Mutating a minibinder against a Caenorhabditis SKP1 component protein

A phenylalanine on a loop stood out in the target site, next to helices that mixed nonpolar and charged side chains. The target was a SKP1 component POZ domain-containing protein from Caenorhabditis, or possibly one domain of it, and the binder was a helical minibinder of 79 residues. All structures and binding outcomes here were computed, not measured.

Target sequence: MTICEIKLKFPNSPEPVVLKDKETIKKIPVILRAINIHNIDCETTDTIVKDPIEIPFPFETGQFFFDNILKYKRPAEPLKTKVTEYKEASEKSIEQLKEYMEIAEFMECDDFMRSIAFVLAKKFDKKTDAQIVPHFPASSV

Starting binder sequence: MRRPLLALALIAYLLAEAGYEPEEEPSEEEDEEMWDILEEVVAERSGEDSALMELIREFRREARPDERAFRRLVRRFFR

Backbone model:
């Protein structure tokens, strides 16, 4: 069995985090492309990437992403899916969920992104305009 | 991406409330129909002069030059 070790650098962490789980690595196109720069197939060759991959998100956001990336599948029927299928995400604030969608976009992880978007859309259910609109400032430029 | 991802979730929520499923590769007419439906939903929910309507019209203006890319993101939310 081959070894795969990828270092991830978060801006608010002094030490890189080591990612070793091949199933997780195979799900993340950005990480796969970084490995391929070195012309290495981690399925057949021991892979230890010396240069950390810069992840421009807080460590806590990355930790949530990696903890749930394998188990979160896009809802097959979003109108019938219960938010409790994504319990961990359902417990997060709208502002945290915004950041989870951003890391999902950065990592190009469509299933995870669609899972978080579903939870986020459910946060709007039964809310008034006064509760919704402040989350969308006039300009974020 | 220039648009906030949270805006995509809100738009998808409002369209789902109306029972609208966007086309995968919409024509310009289908894009305009989507926005017209969205504004109708918001007008019924909140009124023409609401803060939510102002927000939706802002999104509509921001999306226009790159509407196909925006539509694909909304479509991904429903698939």
């Amino acid at each position: 069995m081959t070894i795969c070790e990828i270092k991830l650098k978060f801006p608010n962490s002094p030490e890189p985090v080591v990612l070793k789980d091949k199933e997780t690595i195979k799900k993340i196109p950005v990480i796969l492309r970084a490995i391929n720069i070195h012309n290495i197939d981690c399925e057949t060759t021991d892979t230890i990437v010396k240069d950390p991959i810069e992840i421009p998100f807080p460590f806590e956001t990355g930790q949530f992403f990696f903890d749930n990336i394998l188990k979160y599948k896009r809802p097959a029927e979003p109108l019938k899916t219960k938010v409790t299928e994504y319990k961990e995400a359902s417990e997060k604030s709208i502002e945290q969920l915004k950041e989870y969608m951003e890391i999902a976009e950065f990592m190009e992880c469509d299933d995870f992104m669609r899972s978080i978007a579903f939870v986020l859309a459910k946060k709007f259910d039964k809310k008034t305009d006064a509760q919704i609109v402040p989350h969308f400032p006039a300009s974020s430029v | 991406m220039r648009r906030p991802l949270l805006a995509l979730a809100l738009i998808a929520y409002l369209l789902a409330e109306a029972g609208y499923e966007p086309e995968e590769e919409p024509s310009e007419e289908e894009d305009e129909e989507m926005w017209d439906i969205l504004e109708e939903v918001v007008a019924e929910r909140s009124g023409e002069d609401s803060a939510l309507m102002e927000l939706i019209r802002e999104f509509r203006r921001e999306a226009r030059p790159d509407e196909r890319a925006f539509r694909r993101l909304v479509r991904r939310f429903f698939r």

Each variant was made from the reference, meaning the best design so far, and compared with it. Mutations were carried forward only when a variant became the new reference. The starting binder could not be placed reliably on the target.

With p.Leu8Ala + p.Phe59Ile, the binder's predicted hold on the target tightened greatly, and this variant became the reference. Neither Ala8 in binder helix 1 nor Ile59 in helix 3 touched the target consistently, so direct contacts did not explain the gain. The smaller side chains may have let the binder's own helices fit together better.

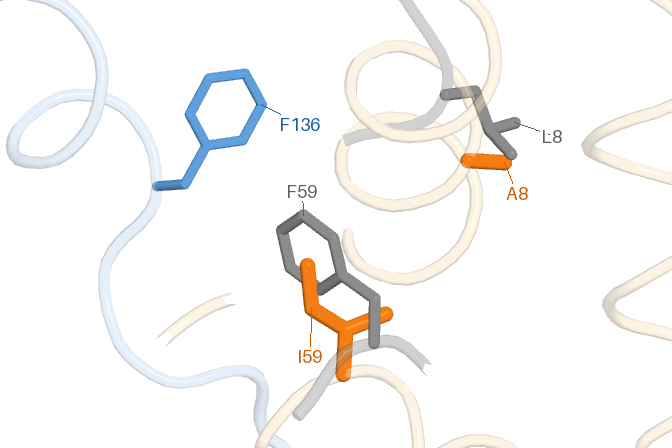
p.Leu8Ala + p.Phe59Ile, with old side chains gray, new ones orange and target Phe136 blue. Each close-up shows one of several predicted models, with close polar atoms joined by dashes; some don't hold up in repeat predictions, and the text doesn't count them.

The modelled affinity of p.Ala9Met + p.Arg45Ile seemed far lower than that of the reference, and no clear binding mode remained. Ala9 in binder helix 1 had grazed target Met101, perhaps leaving little room for methionine. Arg45 in helix 2 had formed a salt bridge with target Asp129, which uncharged isoleucine could not reproduce.

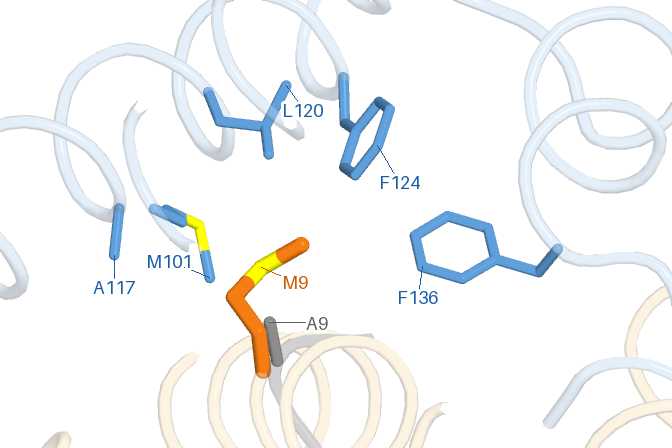
p.Ala9Met among target Met101, Ala117, Leu120, Phe124 and Phe136.

For p.Leu55Phe + p.Glu58His, affinity was expected to fall steeply. In binder helix 3, Leu55 had rested against target Val133 and Phe136, and Glu58 against target Ala138. The variant's placement was uncertain. A rigid ring may have fitted poorly where leucine had nestled, although the histidine could also have been responsible.

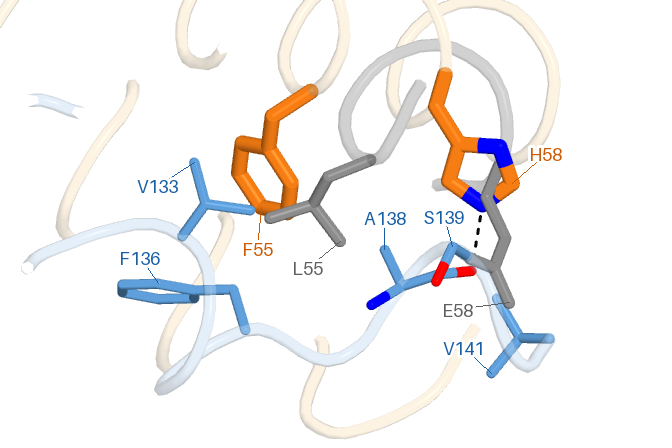
p.Leu55Phe + p.Glu58His beside target Val133, Phe136 and Ala138.

When p.Arg45Phe + p.Phe77Trp was introduced, predicted binding declined sharply, leaving no dependable model of the complex. Binder position 45 gave up the charge that had paired with target Asp129. In binder helix 4, Phe77 had lain against target Met101, Met113 and Ala117, a nonpolar patch possibly too confined for tryptophan.

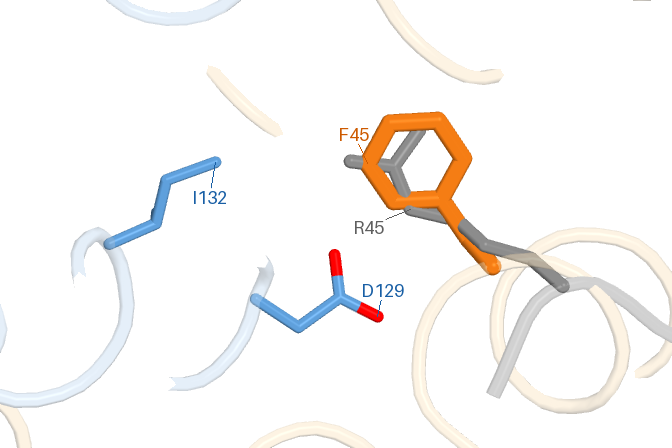
p.Arg45Phe near target Asp129 and Ile132, with the designs superimposed.

With p.Phe78Arg + p.Arg79Gly, the computed hold loosened. At the binder's C-terminal end, Phe78 had only brushed target Arg114, and Arg78 found no lasting partner. Gly79 kept the backbone hydrogen bond to that same arginine. These small contact changes explained little, though flexible glycine or the loss of the ring might have destabilized the end of helix 4.

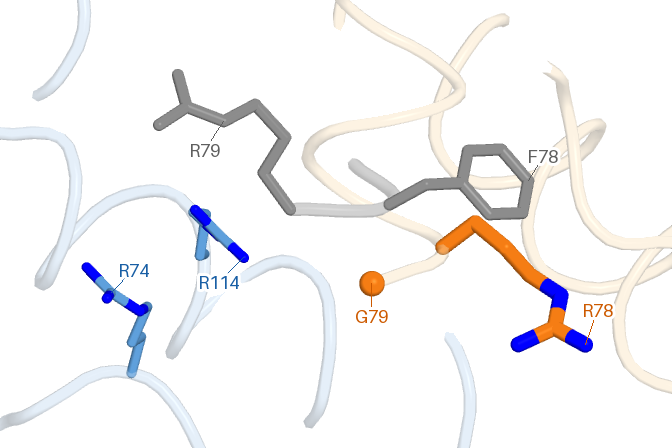
p.Phe78Arg + p.Arg79Gly beside target Arg74 and Arg114.

The predicted affinity of p.Tyr13Trp + p.Ile37Val appeared higher, making it the new reference. In binder helix 1, Tyr13 had packed against target Ala121 and Phe124 while hydrogen bonding to Asp125. Trp13 kept all of this and also reached target Ile132, while binder Arg2 gained contacts with target Phe136 and Pro137. Position 37 in helix 2 had no stable target contact before or after. Tryptophan's broader ring, still carrying a hydrogen bond donor, was thus the likelier contributor, though it was not tested alone.

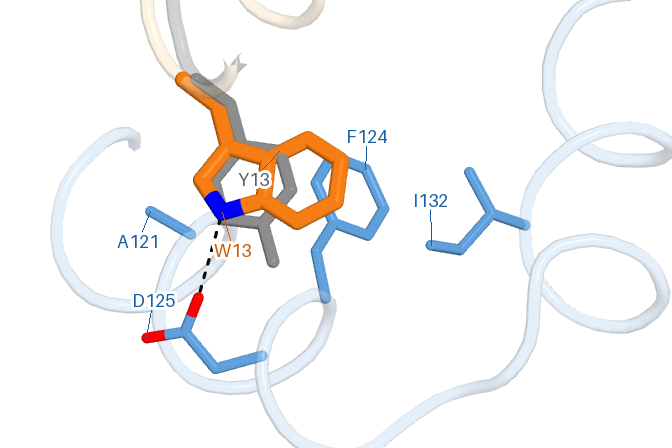
p.Tyr13Trp among target Ala121, Phe124, Asp125 and Ile132.

In the case of p.Ser50Met + p.Leu55Glu, affinity was predicted to drop greatly. The binder adopted a different pose, in which Glu55 formed a salt bridge with target Lys98 in place of leucine's packing against Val133 and Phe136. A carboxylate probably suited that nonpolar surface poorly. In a binder loop, Ser50 had skimmed target Asp129, whereas Met50 made no persistent contact.

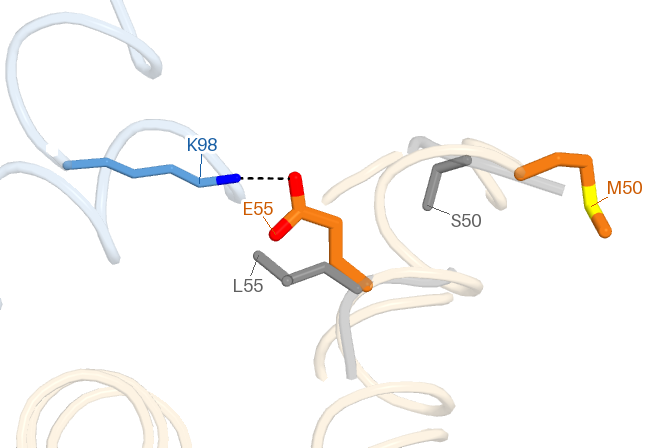
p.Ser50Met + p.Leu55Glu and target Lys98, with the designs superimposed.

When p.Leu6Ser + p.Glu17Arg was introduced, modelled binding improved, and both helix 1 mutations entered the reference. Binder Leu6 had touched target Lys98 and Glu102. Ser6 kept only Lys98, and neighbouring Leu5 picked up Glu102. Binder Glu17 had placed a negative charge near target Asp125, which Arg17 touched only lightly. Relief of that repulsion was a plausible benefit, as was a small polar residue beside charged ones, but their shares could not be separated.

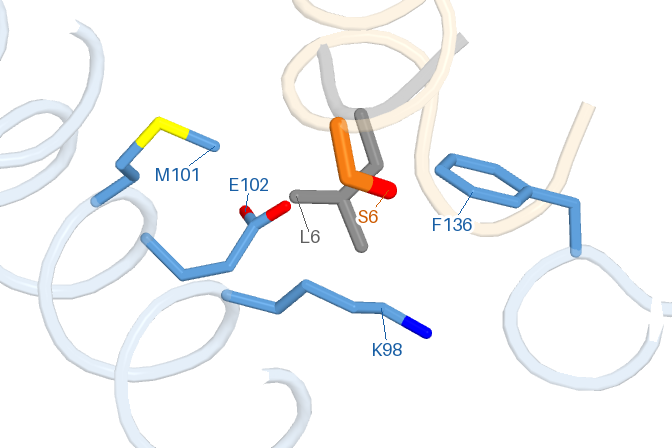
p.Leu6Ser near target Lys98, Met101, Glu102 and Phe136.

With p.Phe77Leu + p.Arg79Lys, the predicted grip weakened and the pose shifted. Binder Leu77 still met target Ala117 but lost phenylalanine's contact with Met113, suggesting that it underfilled the patch. Both mutated positions lost their backbone hydrogen bonds to target Arg114, and binder Arg76 lost its salt bridge with target Glu105.

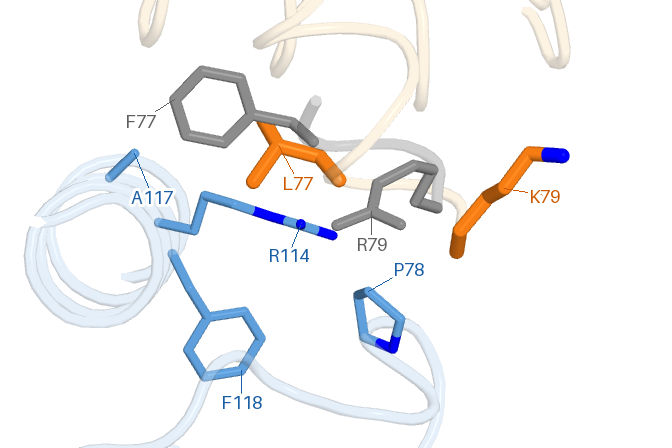
p.Phe77Leu + p.Arg79Lys near target Pro78, Arg114, Ala117 and Phe118, with the designs superimposed.

The computed affinity of p.Trp13Met + p.Phe77Trp looked far lower. Binder Met13 stayed against target Ala121 and Phe124 but lost Ile132 and the hydrogen bond to Asp125. As the binder shifted, its Trp77 settled on target Pro78, Phe118 and Ala121 instead of Met113 and Ala117. Together with the leucine variant, this hinted that phenylalanine was well sized for position 77.

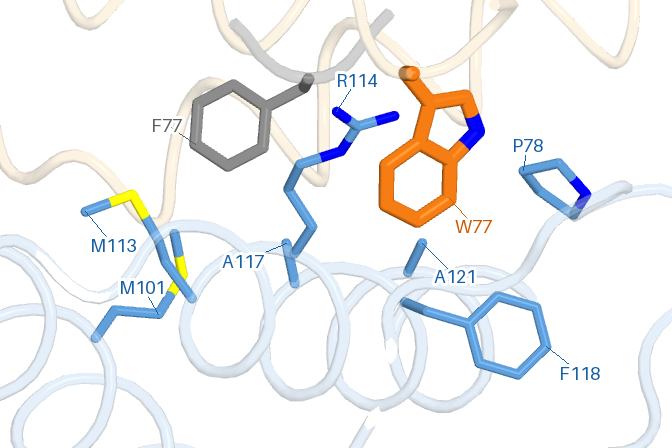
p.Phe77Trp among target Pro78, Met113, Ala117, Phe118 and Ala121.

For p.Arg3His + p.Leu10Gln, a large decrease in affinity was expected, and the binder no longer docked convincingly. Its loop residue Arg3 had scarcely reached target Glu102, but Leu10 in helix 1 had packed against target Phe124 and Phe136. Putting a polar amide against those aromatic rings was probably the costlier change.

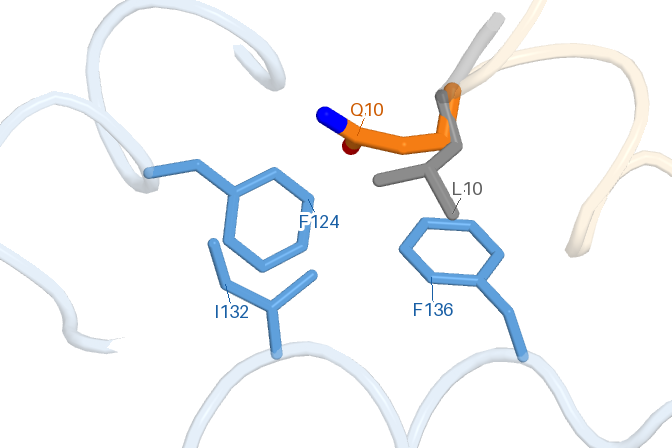
p.Leu10Gln beside target Phe124, Ile132 and Phe136.

When p.Ser6Leu + p.Arg45Pro was introduced, predicted binding deteriorated greatly. Binder Leu6 kept target Lys98 and added Phe136. Pro45, however, lost arginine's salt bridge to target Asp129 and its hydrogen bond to the Lys127 backbone. Binder Ser46 also let go of Asp129, consistent with proline, which lacks a backbone NH, distorting helix 2.

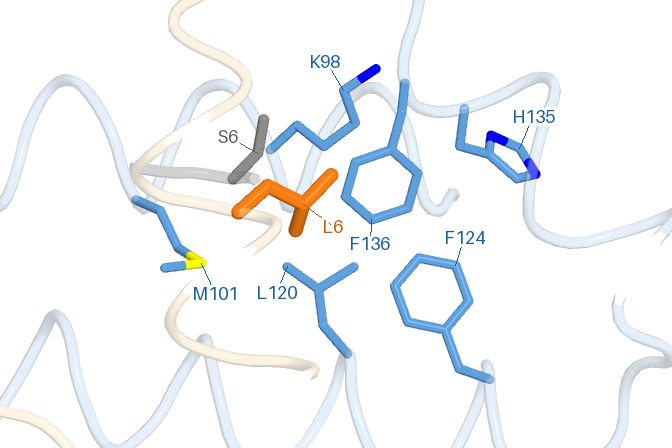
p.Ser6Leu near target Lys98, Met101 and Phe136.

With p.Leu5Ala + p.Trp13Leu, the modelled hold became much looser. In binder helix 1, Ala5 kept target Met101, Glu102 and Glu105 but no longer reached Met113. Leu13 lost target Ile132 and the hydrogen bond to Asp125. New backbone hydrogen bonds to target Glu102 apparently could not make up for shrinking both side chains.

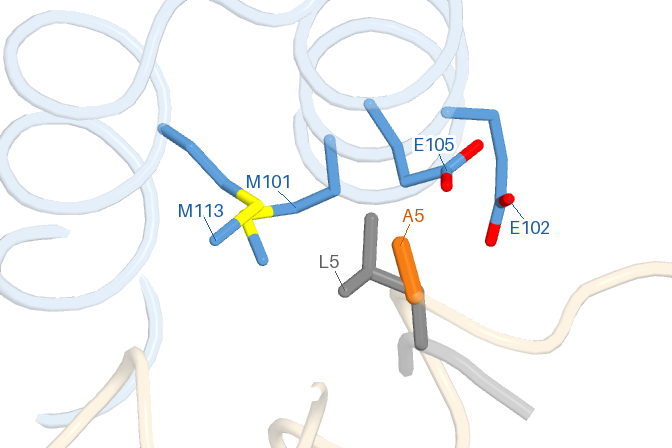
p.Leu5Ala among target Met101, Glu102, Glu105 and Met113.

The predicted affinity of p.Leu52Arg + p.Glu62Pro seemed far lower, with no reliable placement. In binder helix 3, Leu52 had leaned on target Asp129 and Val133, while Glu62 had no regular target partner. Arginine may have spoiled the packing despite the nearby acid, or proline may have broken the helix.

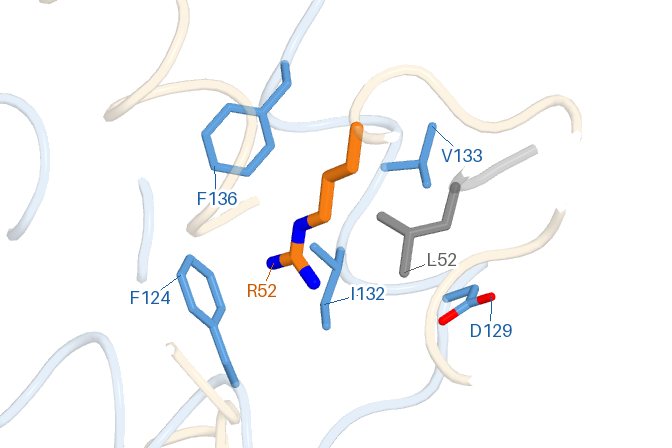
p.Leu52Arg near target Asp129, Ile132 and Val133, with the designs superimposed.

In the case of p.Leu52Gly + p.Arg79Ser, affinity was predicted to fall sharply, and the binding mode became unclear. Glycine removed the binder side chain that had met target Asp129 and Val133, and probably weakened helix 3. Binder Arg79 had bonded to target Arg74 and Arg114 through its backbone, which serine could in principle also do, making glycine the stronger suspect.

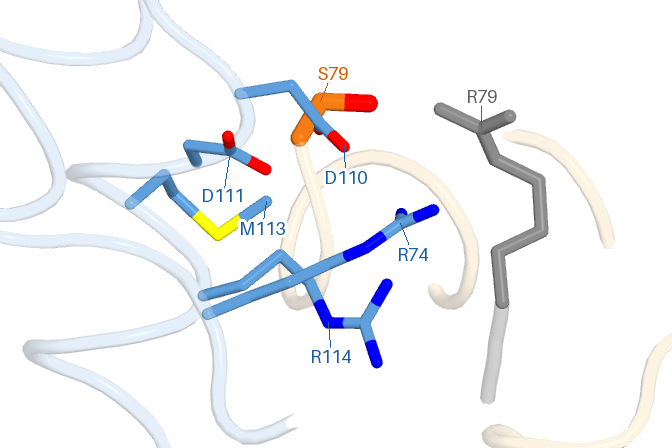
p.Arg79Ser near target Arg74, Asp110 and Arg114, with the designs superimposed.

When p.Arg45Pro + p.Leu52Phe was introduced, computed binding declined steeply, and no convincing complex formed. Both original binder residues had contacted target Asp129. Proline removed the complementary charge, and phenylalanine may have crowded target Val133. Since Pro45 had already accompanied a large loss, this said little about Phe52 itself.

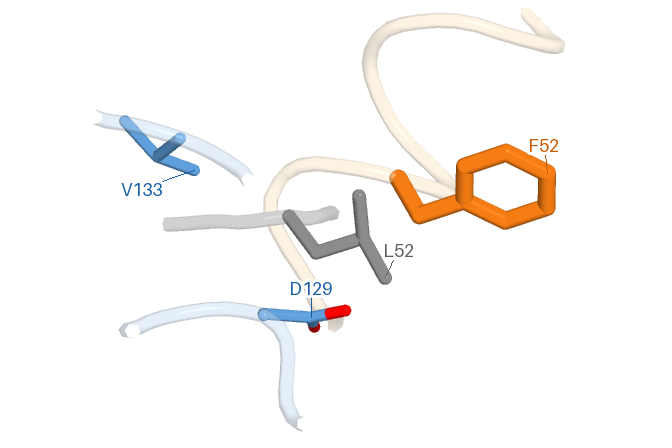
p.Leu52Phe beside target Asp129 and Val133.

With p.Ser6Leu + p.Leu10Phe, the predicted hold slackened. Binder Leu6 again added target Phe136, and Phe10 reached target Ile132 as well as Phe124 and Phe136. Meanwhile, binder Trp13 traded target Phe124 and Ile132 for Pro78 and Leu79. The new ring may have competed with tryptophan for the same surface, gaining contact at its neighbour's expense.

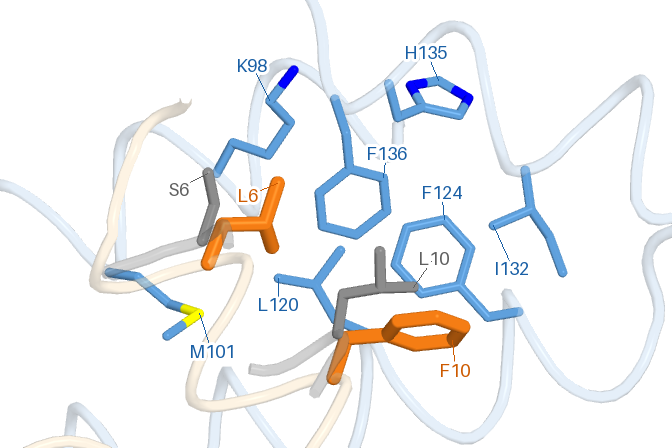
p.Ser6Leu + p.Leu10Phe among target Lys98, Phe124, Ile132 and Phe136.

The modelled affinity of p.Trp13Leu + p.Ser46Glu appeared far lower, and its position on the target was unresolved. The binder's Leu13 side chain could not replace tryptophan's hydrogen bond to target Asp125. In helix 2, Ser46 had hydrogen bonded to target Asp129, which glutamate would more likely repel.

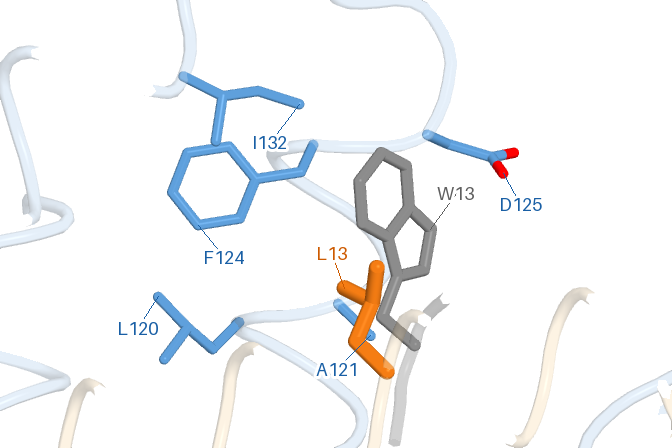
p.Trp13Leu among target Ala121, Phe124, Asp125 and Ile132.

For p.Ser46Glu + p.Ala69Met, affinity was expected to decrease greatly, and the binder found no well-defined seat. Its Ala69, in helix 4, had made no sustained target contact, whereas Glu46 again replaced a partner of target Asp129 with a like charge. The repeated loss pointed toward glutamate, although methionine might have disturbed the binder's fold.

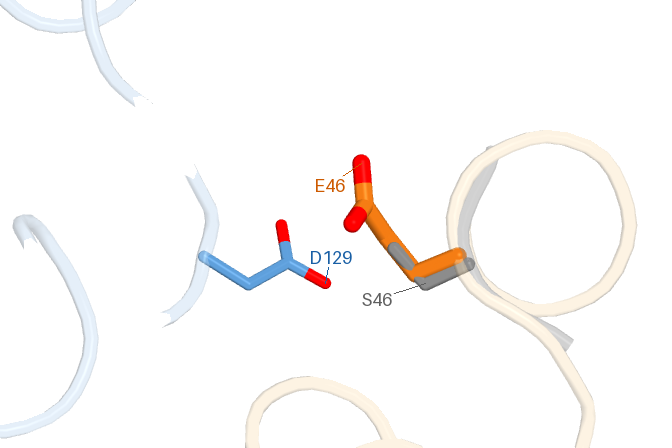
p.Ser46Glu beside target Asp129, with the designs superimposed.

The best design overall carried p.Leu6Ser + p.Leu8Ala + p.Tyr13Trp + p.Glu17Arg + p.Ile37Val + p.Phe59Ile. It was predicted to bind far better than the start, with a confidently modelled interface.

Final binder sequence: MRRPLSAAALIAWLLARAGYEPEEEPSEEEDEEMWDVLEEVVAERSGEDSALMELIREIRREARPDERAFRRLVRRFFR

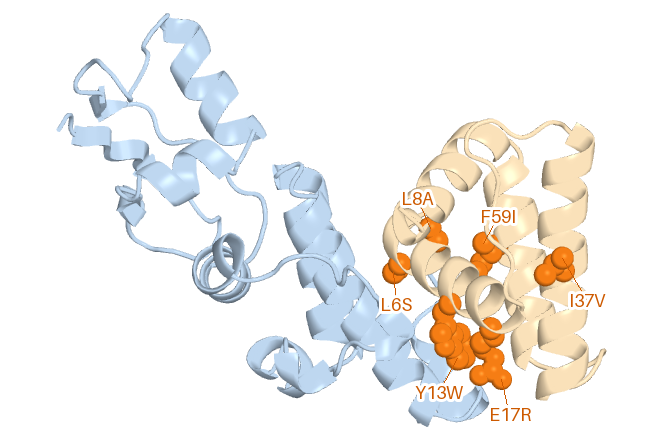
The final complex, with the target pale blue, the binder pale orange and side chains that differ from the start as orange spheres.

The predictions favored a binder that covered the target's nonpolar patches with closely sized side chains. In helix 1, these were Leu5 against target Met101 and Met113, a small Ala9 against Met101, Leu10 against Phe124 and Phe136, and Trp13 spanning Ala121, Phe124 and Ile132 while hydrogen bonding to Asp125. Binder Leu52 and Leu55 covered target Val133, and binder Phe77 covered target Met113 and Ala117.

Around that core, they favored polar partners for the target's acids: binder Arg45 and Ser46 for Asp129, and binder Arg76 for Glu105 and Asp110. The binder's C-terminal backbone engaged target Arg74 and Arg114. Smaller residues at binder positions 6, 8 and 59, and arginine in place of the acid at 17, accompanied predicted gains. Because mutations came in pairs, each single-position preference remained an inference. On that footing, the predictions favored avoiding acids near target Asp125 and Asp129, polar or aromatic replacements for binder leucines 10, 52 and 55, a smaller residue at 13, a change of size at 77, and proline or glycine within the helices.